# Designing a nanobody against MutT

The target is the DNA mismatch repair protein MutT from Phyllobacterium.

Target sequence: MDQIPLSATVDGVSAVCIRDGAFLLVERGREPSKGWLAFPGGRREEDETPQDAAIRELYEETGIVATGVSYLTTVTFDYSTPEFPSPKPFRLAVFLAHDPTGEAVAADDAAAVHWLRVDEMAAFDVTESVLEVAYDLASSFES

Starting nanobody, numbered sequentially along its chain: DVQLQASGGGSVQAGGSLRLSCVASQNLSIFYALGWYRQVPGSQRERVALITSEEIKYAGSVEGRFTISRDNAKNSIYLQMNNLKPEDSAVYYCRAVLRRSYWGQGTQVTVSS

Structure prediction before any mutation:
Amino acid sequence: MDQIPLSATVDGVSAVCIRDGAFLLVERGREPSKGWLAFPGGRREEDETPQDAAIRELYEETGIVATGVSYLTTVTFDYSTPEFPSPKPFRLAVFLAHDPTGEAVAADDAAAVHWLRVDEMAAFDVTESVLEVAYDLASSFES
Amino acid sequence: DVQLQASGGGSVQAGGSLRLSCVASQNLSIFYALGWYRQVPGSQRERVALITSEEIKYAGSVEGRFTISRDNAKNSIYLQMNNLKPEDSAVYYCRAVLRRSYWGQGTQVTVSS
Repeated sequence: MDQIPLSATVDGVSAVCIRDGAFLLVERGREPSKGWLAFPGGRREEDETPQDAAIRELYEETGIVATGVSYLTTVTFDYSTPEFPSPKPFRLAVFLAHDPTGEAVAADDAAAVHWLRVDEMAAFDVTESVLEVAYDLASSFES
Repeated sequence: DVQLQASGGGSVQAGGSLRLSCVASQNLSIFYALGWYRQVPGSQRERVALITSEEIKYAGSVEGRFTISRDNAKNSIYLQMNNLKPEDSAVYYCRAVLRRSYWGQGTQVTVSS
């Protein structure tokens, strides 16, 4: 049943980092969705596992160091540009970061960092998948 | 399992007023945020007004003309729109936020010059 590795089925990765009930989000610095908040993430490099990519992207965009990650889910959204207006699917693997350390500071492609509780996210431009992932994780800690 | 029913749209001349209503199938107090958004064909849905536990926010283009409010006893969210302009023509959607955003089906507002 595990004939196809995760690296062959996803286009990008993201890392969920939680501290004191708040989620680390980065403000996107370039299209698509410039100005929107998302979990730190990006595309994999050649021969990089999705897990290693998630750890690397978390560090590059925020300076946060994780000792490992656990797979949470894969989200799919449509991607288009003015030059290619027909939407194409983008598959994003979402990971939970383990033992995140360091102070988050926006770096690389990120314009800013935010630490937001789920109830604060609605005041910002966030995707539905970010909201759902954050809500589900926050709810699991309360029960 | 959350349903939102929007109503109150219509056609008016510039300078006119409309009041939009949105009835939720759940107690409004469970939601982190309640709001109104609008969308013109071919554009992204944009926030018009938002209520959270901390604040009420308006888009700059509607501030001073639109007022969001709620009636918890009726599970209803309202948008009073005054001094309407042709630029305000759009489909208006109510939004309630908990685990996800729940959206009303939309109500058309058309403002003629």

All structures here are predictions, and every verdict on binding is computed from their interfaces rather than measured.

## 1. Leu98 to Ser

The binder's Leu98, in CDR3, rests against Tyr135 on a target helix. We swap it for serine and compare the mutant with the incumbent, the best design so far, which for now is the starting nanobody.

Predicted affinity decreases. The mutant cannot be placed reliably on the target, so its contacts are unknown. A small, polar serine probably cannot cover the tyrosine ring as leucine does.

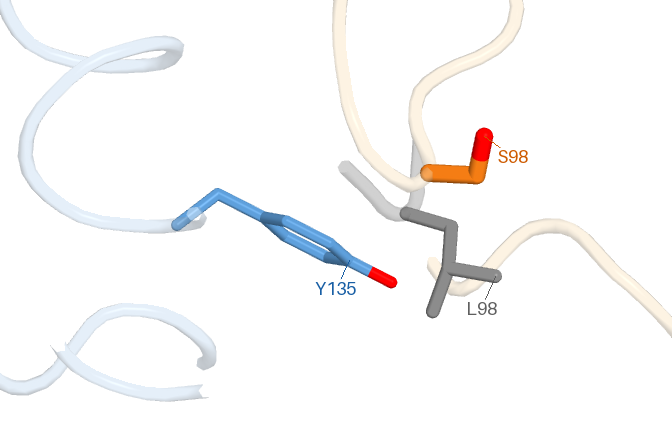
Leu98 to Ser beside target Tyr135, with the old side chain gray, the new one orange and target residues blue. These views use one predicted model apiece and draw its polar contacts as dashes; only those that persist from model to model count as bonds in the text.

## 2. Leu98 to Glu

The same binder leucine, lying against target Tyr135, now becomes glutamate.

Predicted binding after this swap is weaker, again with no dependable pose. Glutamate has more reach than serine, but its charge likely suits neither the aromatic ring nor the acidic target residues nearby.

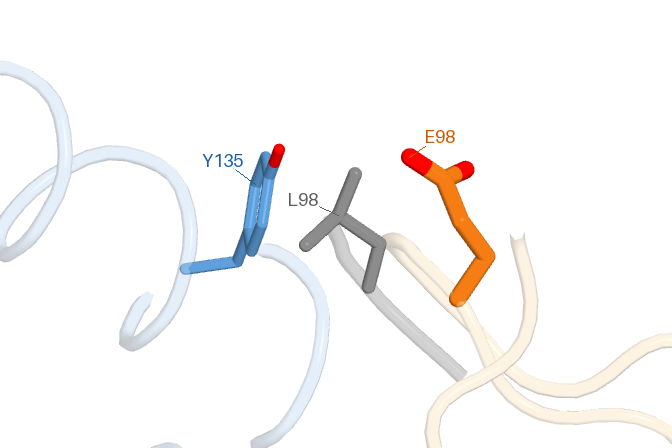
Leu98 to Glu, shown with target Tyr135.

## 3. Arg95 to Tyr, Leu98 to Ile, Ser101 to Thr

All three swaps lie in CDR3. Binder Arg95 grazes target Ala122, Leu98 meets target Tyr135, and Ser101 hydrogen-bonds to target Glu128 through both backbone and side chain.

The prediction is that this combination reduces binding. Its placement is uncertain, and the swaps cannot be judged separately. Isoleucine and threonine look conservative, but both branch close to the backbone, which can matter in a closely fitted loop.

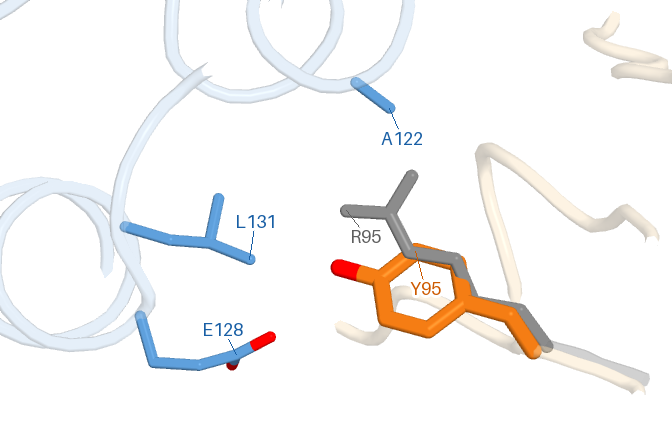
Arg95 to Tyr, overlaid on the incumbent's pose, with target Ala122, Glu128 and Leu131.

## 4. Leu50 to Tyr, Leu98 to Phe, Arg99 to Leu

Binder Leu50, in CDR2, sits against target Ala123. Binder Leu98 and Arg99 both contact target Tyr135, and the arginine also forms a salt bridge with target Asp136.

Relative to the incumbent, computed affinity decreases, and no trustworthy pose emerges. Leucine cannot make the salt bridge, and the new rings may crowd sites that fit leucine. Any of these could be responsible.

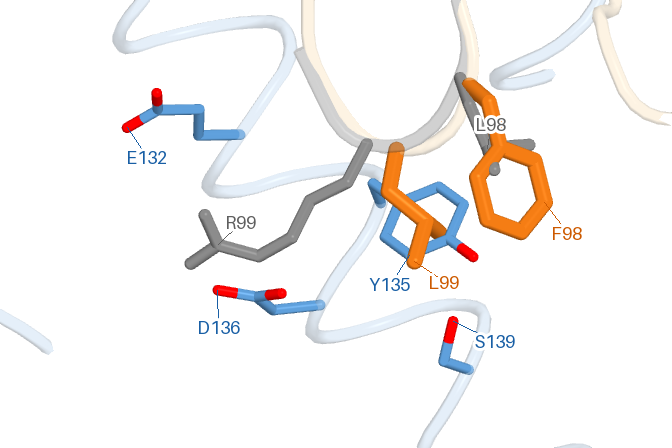
Arg99 to Leu and Leu98 to Phe, overlaid on the incumbent's pose, with target Glu132, Tyr135, Asp136 and Ser139.

## 5. Val97 to Leu, Arg99 to Lys, Arg100 to Gly

In CDR3, binder Val97 nestles against target Ala122 and Leu131. Binder Arg99 engages target Tyr135 and Asp136, while Arg100 lies along target Glu132 and pairs with its charge.

Binding after these swaps is expected to be weaker, and the pose is unresolved. Glycine removes a positive charge facing an acidic helix, a plausible cost, but the larger side chain at 97 or the lysine at 99 could also contribute.

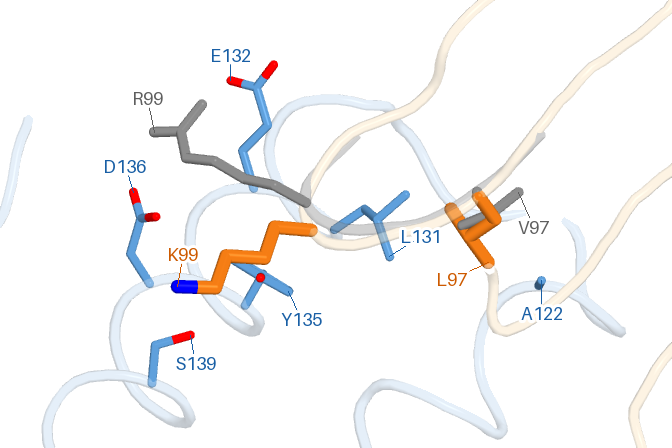
Arg99 to Lys and Val97 to Leu, overlaid on the incumbent's pose, with target Ala122, Leu131, Glu132, Tyr135, Asp136 and Ser139.

## 6. Ala33 to Gly

Binder Ala33, in CDR1, makes only glancing contact with target Ala122. Glycine removes its methyl group.

The prediction is that this greatly enhances binding, and the mutant becomes the incumbent. Gly33 still only brushes target Ala122. Elsewhere, binder Glu54 gains a salt bridge with target Arg117, and binder Arg100 loses its close fit against target Glu132. The local contacts do not explain so large a gain; perhaps the extra room or backbone freedom lets the loops settle differently.

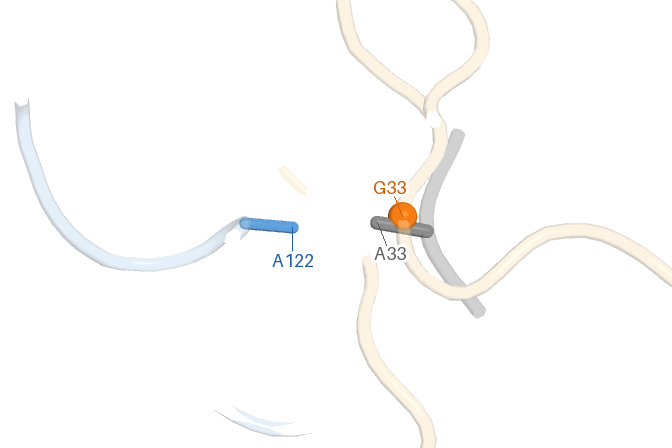
Ala33 to Gly, shown with target Ala122.

## 7. Tyr32 to Arg, Val97 to Thr, Leu98 to Gly

Binder Tyr32, in CDR1, lies against target Val118, Asp119 and Tyr135. Binder Val97 contacts target Ala122 and Leu131, and Leu98 contacts target Tyr135.

Predicted affinity falls sharply against the incumbent, with no reliable placement. Each swap makes a residue more polar or strips its side chain, so the likely cause is a loss of nonpolar contact, though we cannot apportion it.

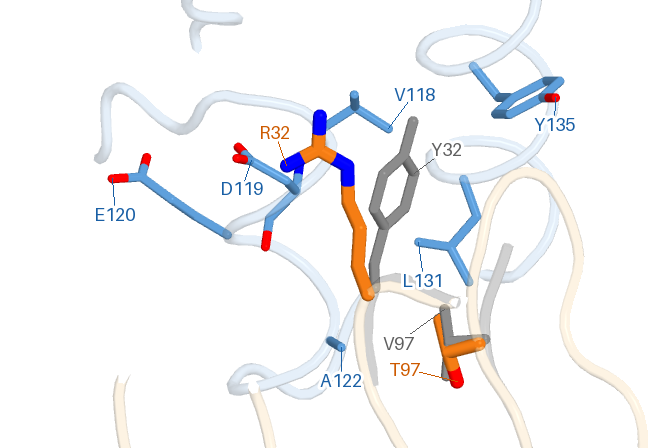
Tyr32 to Arg and Val97 to Thr, overlaid on the incumbent's pose, with target Val118, Asp119, Glu120, Ala122, Leu131 and Tyr135.

## 8. Arg100 to Leu

In the incumbent, binder Arg100 only skims target Glu128, Leu131 and Glu132. Here it becomes leucine.

Modelled binding after the swap is much weaker. Yet Leu100 fits against target Glu132, and binder Arg99 gains a salt bridge with that same glutamate. These contacts do not account for the loss. One inference is that a positive charge helps near this acidic surface even without a steady partner.

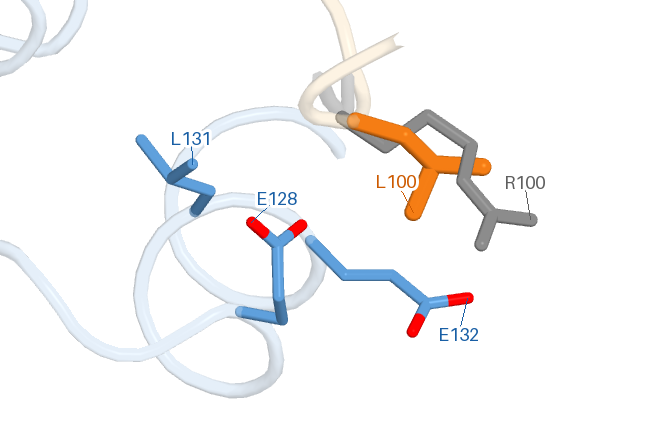
Arg100 to Leu, shown with target Glu128, Leu131 and Glu132.

## 9. Ser53 to Lys

Binder Ser53, in CDR2, has no consistent contact with the target. Lysine adds length and positive charge.

The prediction is that this does essentially nothing to binding, so the incumbent stays. Lys53 finds no lasting partner either, which probably explains why it makes so little difference.

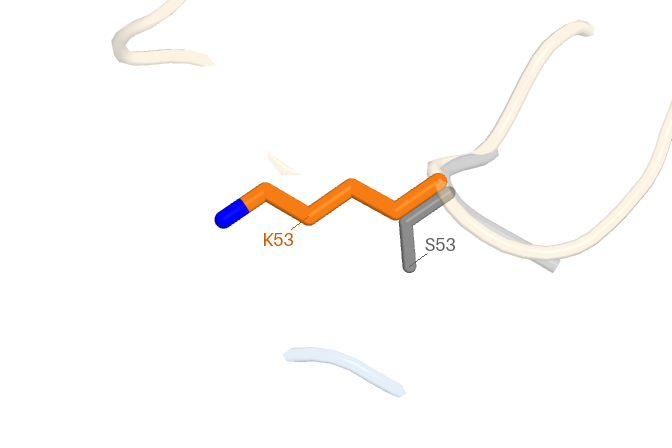
Ser53 to Lys, with no target residue close enough to be drawn.

## 10. Lys57 to Ile

Binder Lys57, also in CDR2, makes no sustained contact with the target. It becomes a branched, nonpolar isoleucine.

Computed affinity increases over the incumbent, and Ile57 is carried forward with Gly33. The isoleucine lightly touches target Ala123, while binder Val97 loses its contact with target Leu131. A nonpolar group may suit the neighbourhood of the alanine, but so faint a contact is an incomplete explanation.

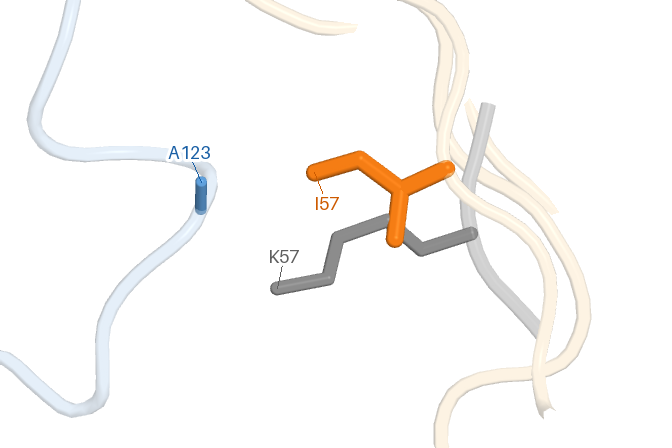
Lys57 to Ile, shown with target Ala123.

## 11. Tyr32 to His

Binder Tyr32 spans target Val118, Asp119 and Tyr135. Histidine offers a smaller, more polar ring.

Predicted binding after the swap is about the same, and the tyrosine stays. His32 meets the same target residues, suggesting that a flat ring matters more here than its exact size.

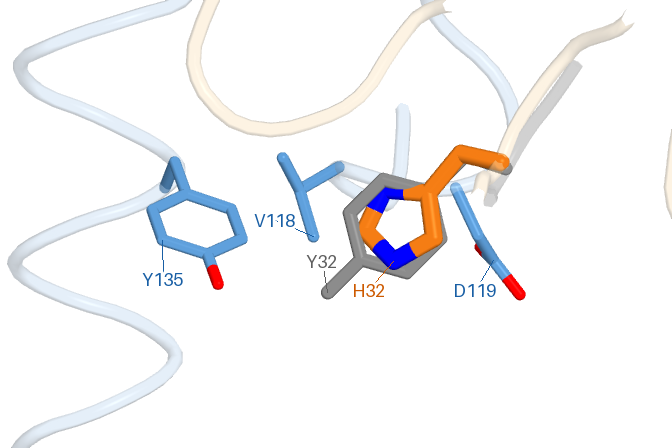
Tyr32 to His, shown with target Val118, Asp119 and Tyr135.

## 12. Tyr32 to Arg, Leu98 to Gly, Arg99 to Asp

All three binder residues contact target Tyr135. Tyr32 also meets target Val118 and Asp119, and Arg99 now forms salt bridges with target Glu132 and Asp136.

The prediction is that these swaps greatly reduce binding. The mutant has no credible pose. It probably both uncovers target Tyr135 and sets a negative charge against acidic residues, but the effects are not separated here.

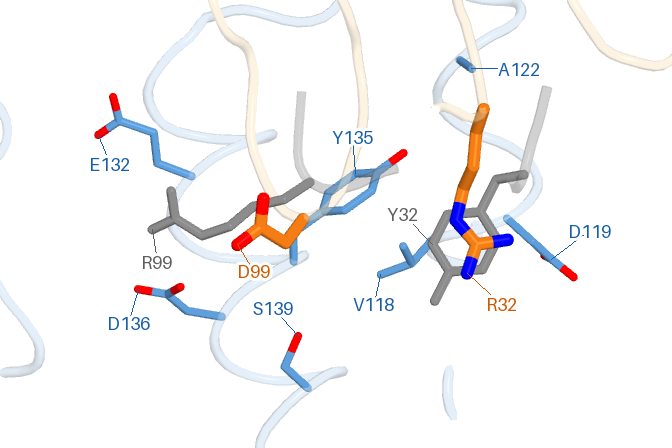
Tyr32 to Arg and Arg99 to Asp, overlaid on the incumbent's pose, with target Val118, Asp119, Ala122, Glu132, Tyr135, Asp136 and Ser139.

## 13. Leu98 to Asp

Binder Leu98 still lies against target Tyr135. Aspartate has a similar branched outline but carries a negative charge.

Expected affinity drops steeply from that of the incumbent, and the placement is unreliable. Together with the serine and glutamate mutants, this suggests that the position needs a nonpolar surface, and that a similar outline is not enough.

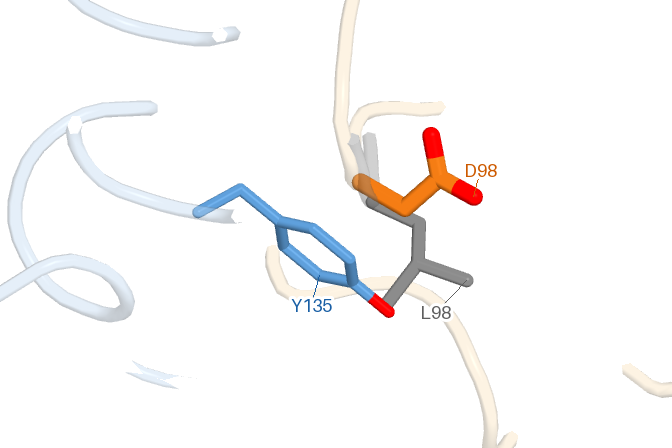
Leu98 to Asp, shown with target Tyr135.

## 14. Tyr32 to Phe

This swap removes only the hydroxyl from binder Tyr32, the ring that contacts target Val118, Asp119 and Tyr135.

Computed binding afterwards is about the same, so the incumbent is unchanged. Phe32 keeps those contacts. As with histidine, the ring appears to do the work, and the hydroxyl seems dispensable.

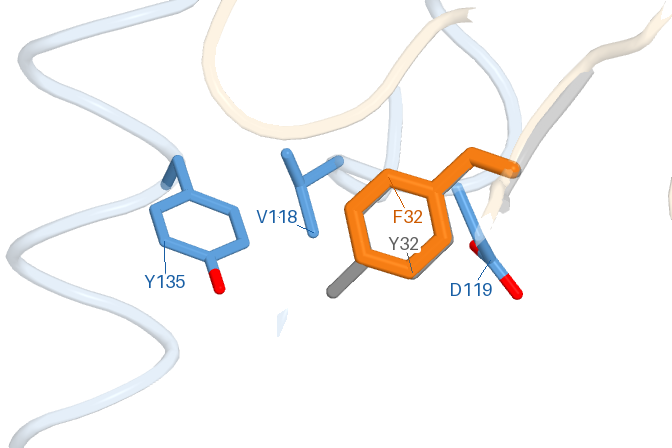
Tyr32 to Phe, shown with target Val118, Asp119 and Tyr135.

## 15. Leu98 to Tyr

Binder Leu98, the neighbour of target Tyr135, now becomes an aromatic residue itself.

The prediction is that this strongly reduces binding. Tyr98 makes only marginal contact with target Tyr135, although binder Ser101 gains a backbone hydrogen bond to target Glu128. The bulky, rigid ring probably cannot fit where leucine does. With the polar mutants, this points to a need for both nonpolar character and a compact shape.

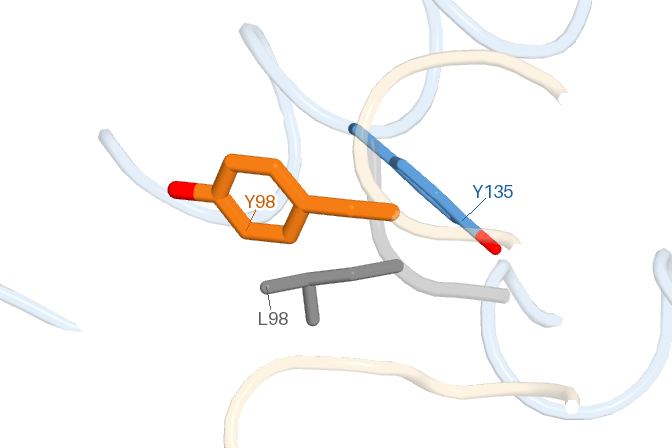
Leu98 to Tyr, shown with target Tyr135.

## 16. Ser53 to Lys, Glu54 to Asp, Ser101 to Arg

In the incumbent's CDR2, Ser53 grazes target Asp119, and Glu54 forms a salt bridge with target Arg117 while sitting near the like charge of Asp119. Binder Ser101, in CDR3, no longer holds a steady contact.

Predicted affinity increases relative to the incumbent, and all three swaps are kept. Lys53 forms a salt bridge with target Asp119. Asp54 has no stable contact, giving up both the bridge and the nearby repulsion. Arg101 hydrogen-bonds to the backbone of target loop residues Phe124 and Val126, lies against target Val126 and Leu131, and pairs with target Glu128. Binder Val97 also regains target Leu131.

Arginine suits such a site, since its long stem offers nonpolar contact and its charged tip donates hydrogen bonds. Still, no mutant isolates it. Lys53 alone was neutral in an earlier incumbent, so its new bridge may depend on the swaps made since.

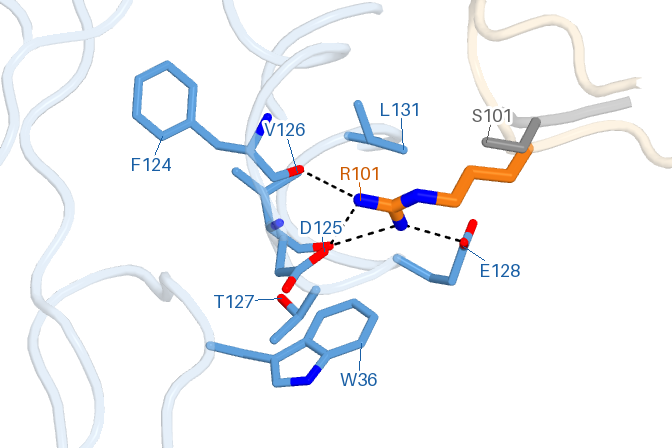
Ser101 to Arg, shown with target Trp36, Phe124, Asp125, Val126, Thr127, Glu128 and Leu131.

## 17. Tyr32 to Arg

Binder Tyr32 still covers target Val118, Asp119 and Tyr135. This time arginine is introduced on its own.

Binding after the swap is predicted to be far weaker, with no dependable pose. Arginine could in principle pair with target Asp119, but histidine and phenylalanine were tolerated where it is not. The site seems to want an aromatic ring more than a complementary charge.

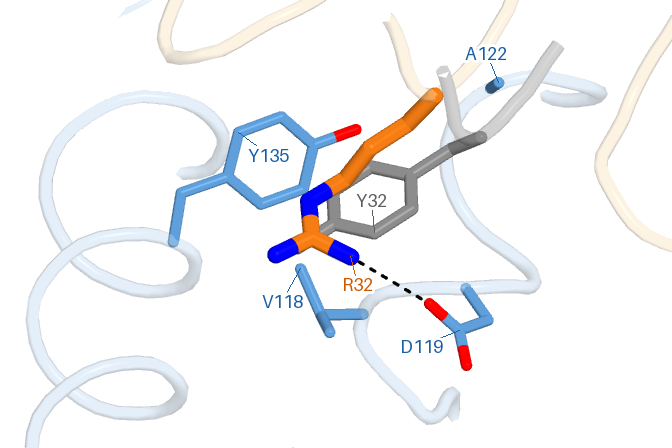
Tyr32 to Arg, shown with target Val118, Asp119, Ala122 and Tyr135.

## 18. Arg99 to Tyr

Binder Arg99 lies against target Glu132 and Tyr135 and forms a salt bridge with target Asp136. Tyrosine is also large, but uncharged.

The prediction is that this reduces binding, so the incumbent stands. Tyr99 keeps the contact with target Tyr135 but loses those with Glu132 and Asp136. Covering the ring apparently does not make up for the missing charge pair.

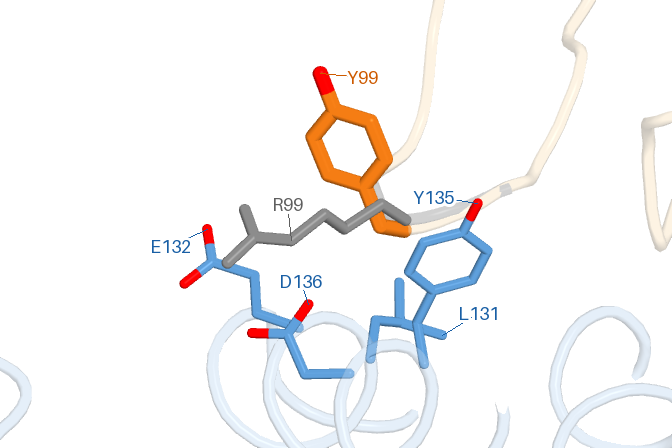
Arg99 to Tyr, shown with target Leu131, Glu132, Tyr135 and Asp136.

## What this target wants from a binder

The best design is mutant 16, which carries Ala33 to Gly, Ser53 to Lys, Glu54 to Asp, Lys57 to Ile and Ser101 to Arg. Its interface is modelled with confidence, and its predicted binding is far stronger than that of the starting nanobody.

Final sequence: DVQLQASGGGSVQAGGSLRLSCVASQNLSIFYGLGWYRQVPGSQRERVALITKDEIIYAGSVEGRFTISRDNAKNSIYLQMNNLKPEDSAVYYCRAVLRRRYWGQGTQVTVSS

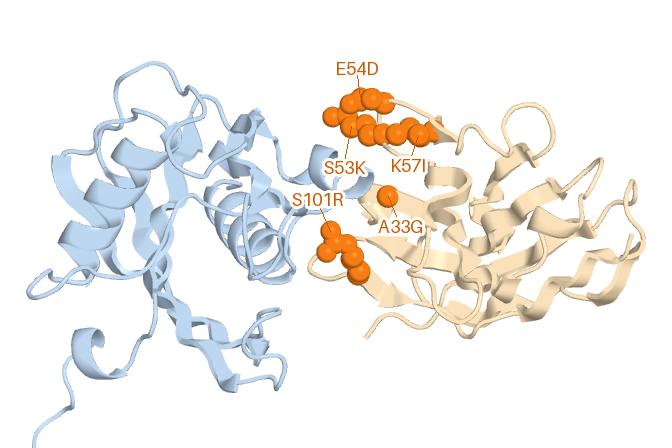
The whole final complex, with the target pale blue, the binder pale orange and the side chains that differ from the start as orange spheres.

The predictions favor a nonpolar centre around target Tyr135. Binder position 32 takes an aromatic ring, whether tyrosine, phenylalanine or histidine, and position 98 does best with leucine. Binder Val97 and Leu50 extend this contact over target Ala122, Leu131 and Ala123, while binder Arg95 and framework Arg47 hydrogen-bond to the backbone of those alanines. These supporting residues were never changed singly, so their requirements are less certain.

Around that centre, the predictions favor positive charge. Binder Arg99, Arg100 and Arg101 face target Asp136, Glu132 and Glu128 along one helix, and binder Lys53 meets target Asp119. The support for Lys53 and Arg101 comes jointly with Asp54. Glycine at binder position 33 and isoleucine at 57 are also favored, though their contacts say little about why.

The swaps to avoid, by these predictions, are arginine at binder position 32, a small polar, acidic or bulky aromatic residue at 98, and loss of the positive charge at 99 or 100.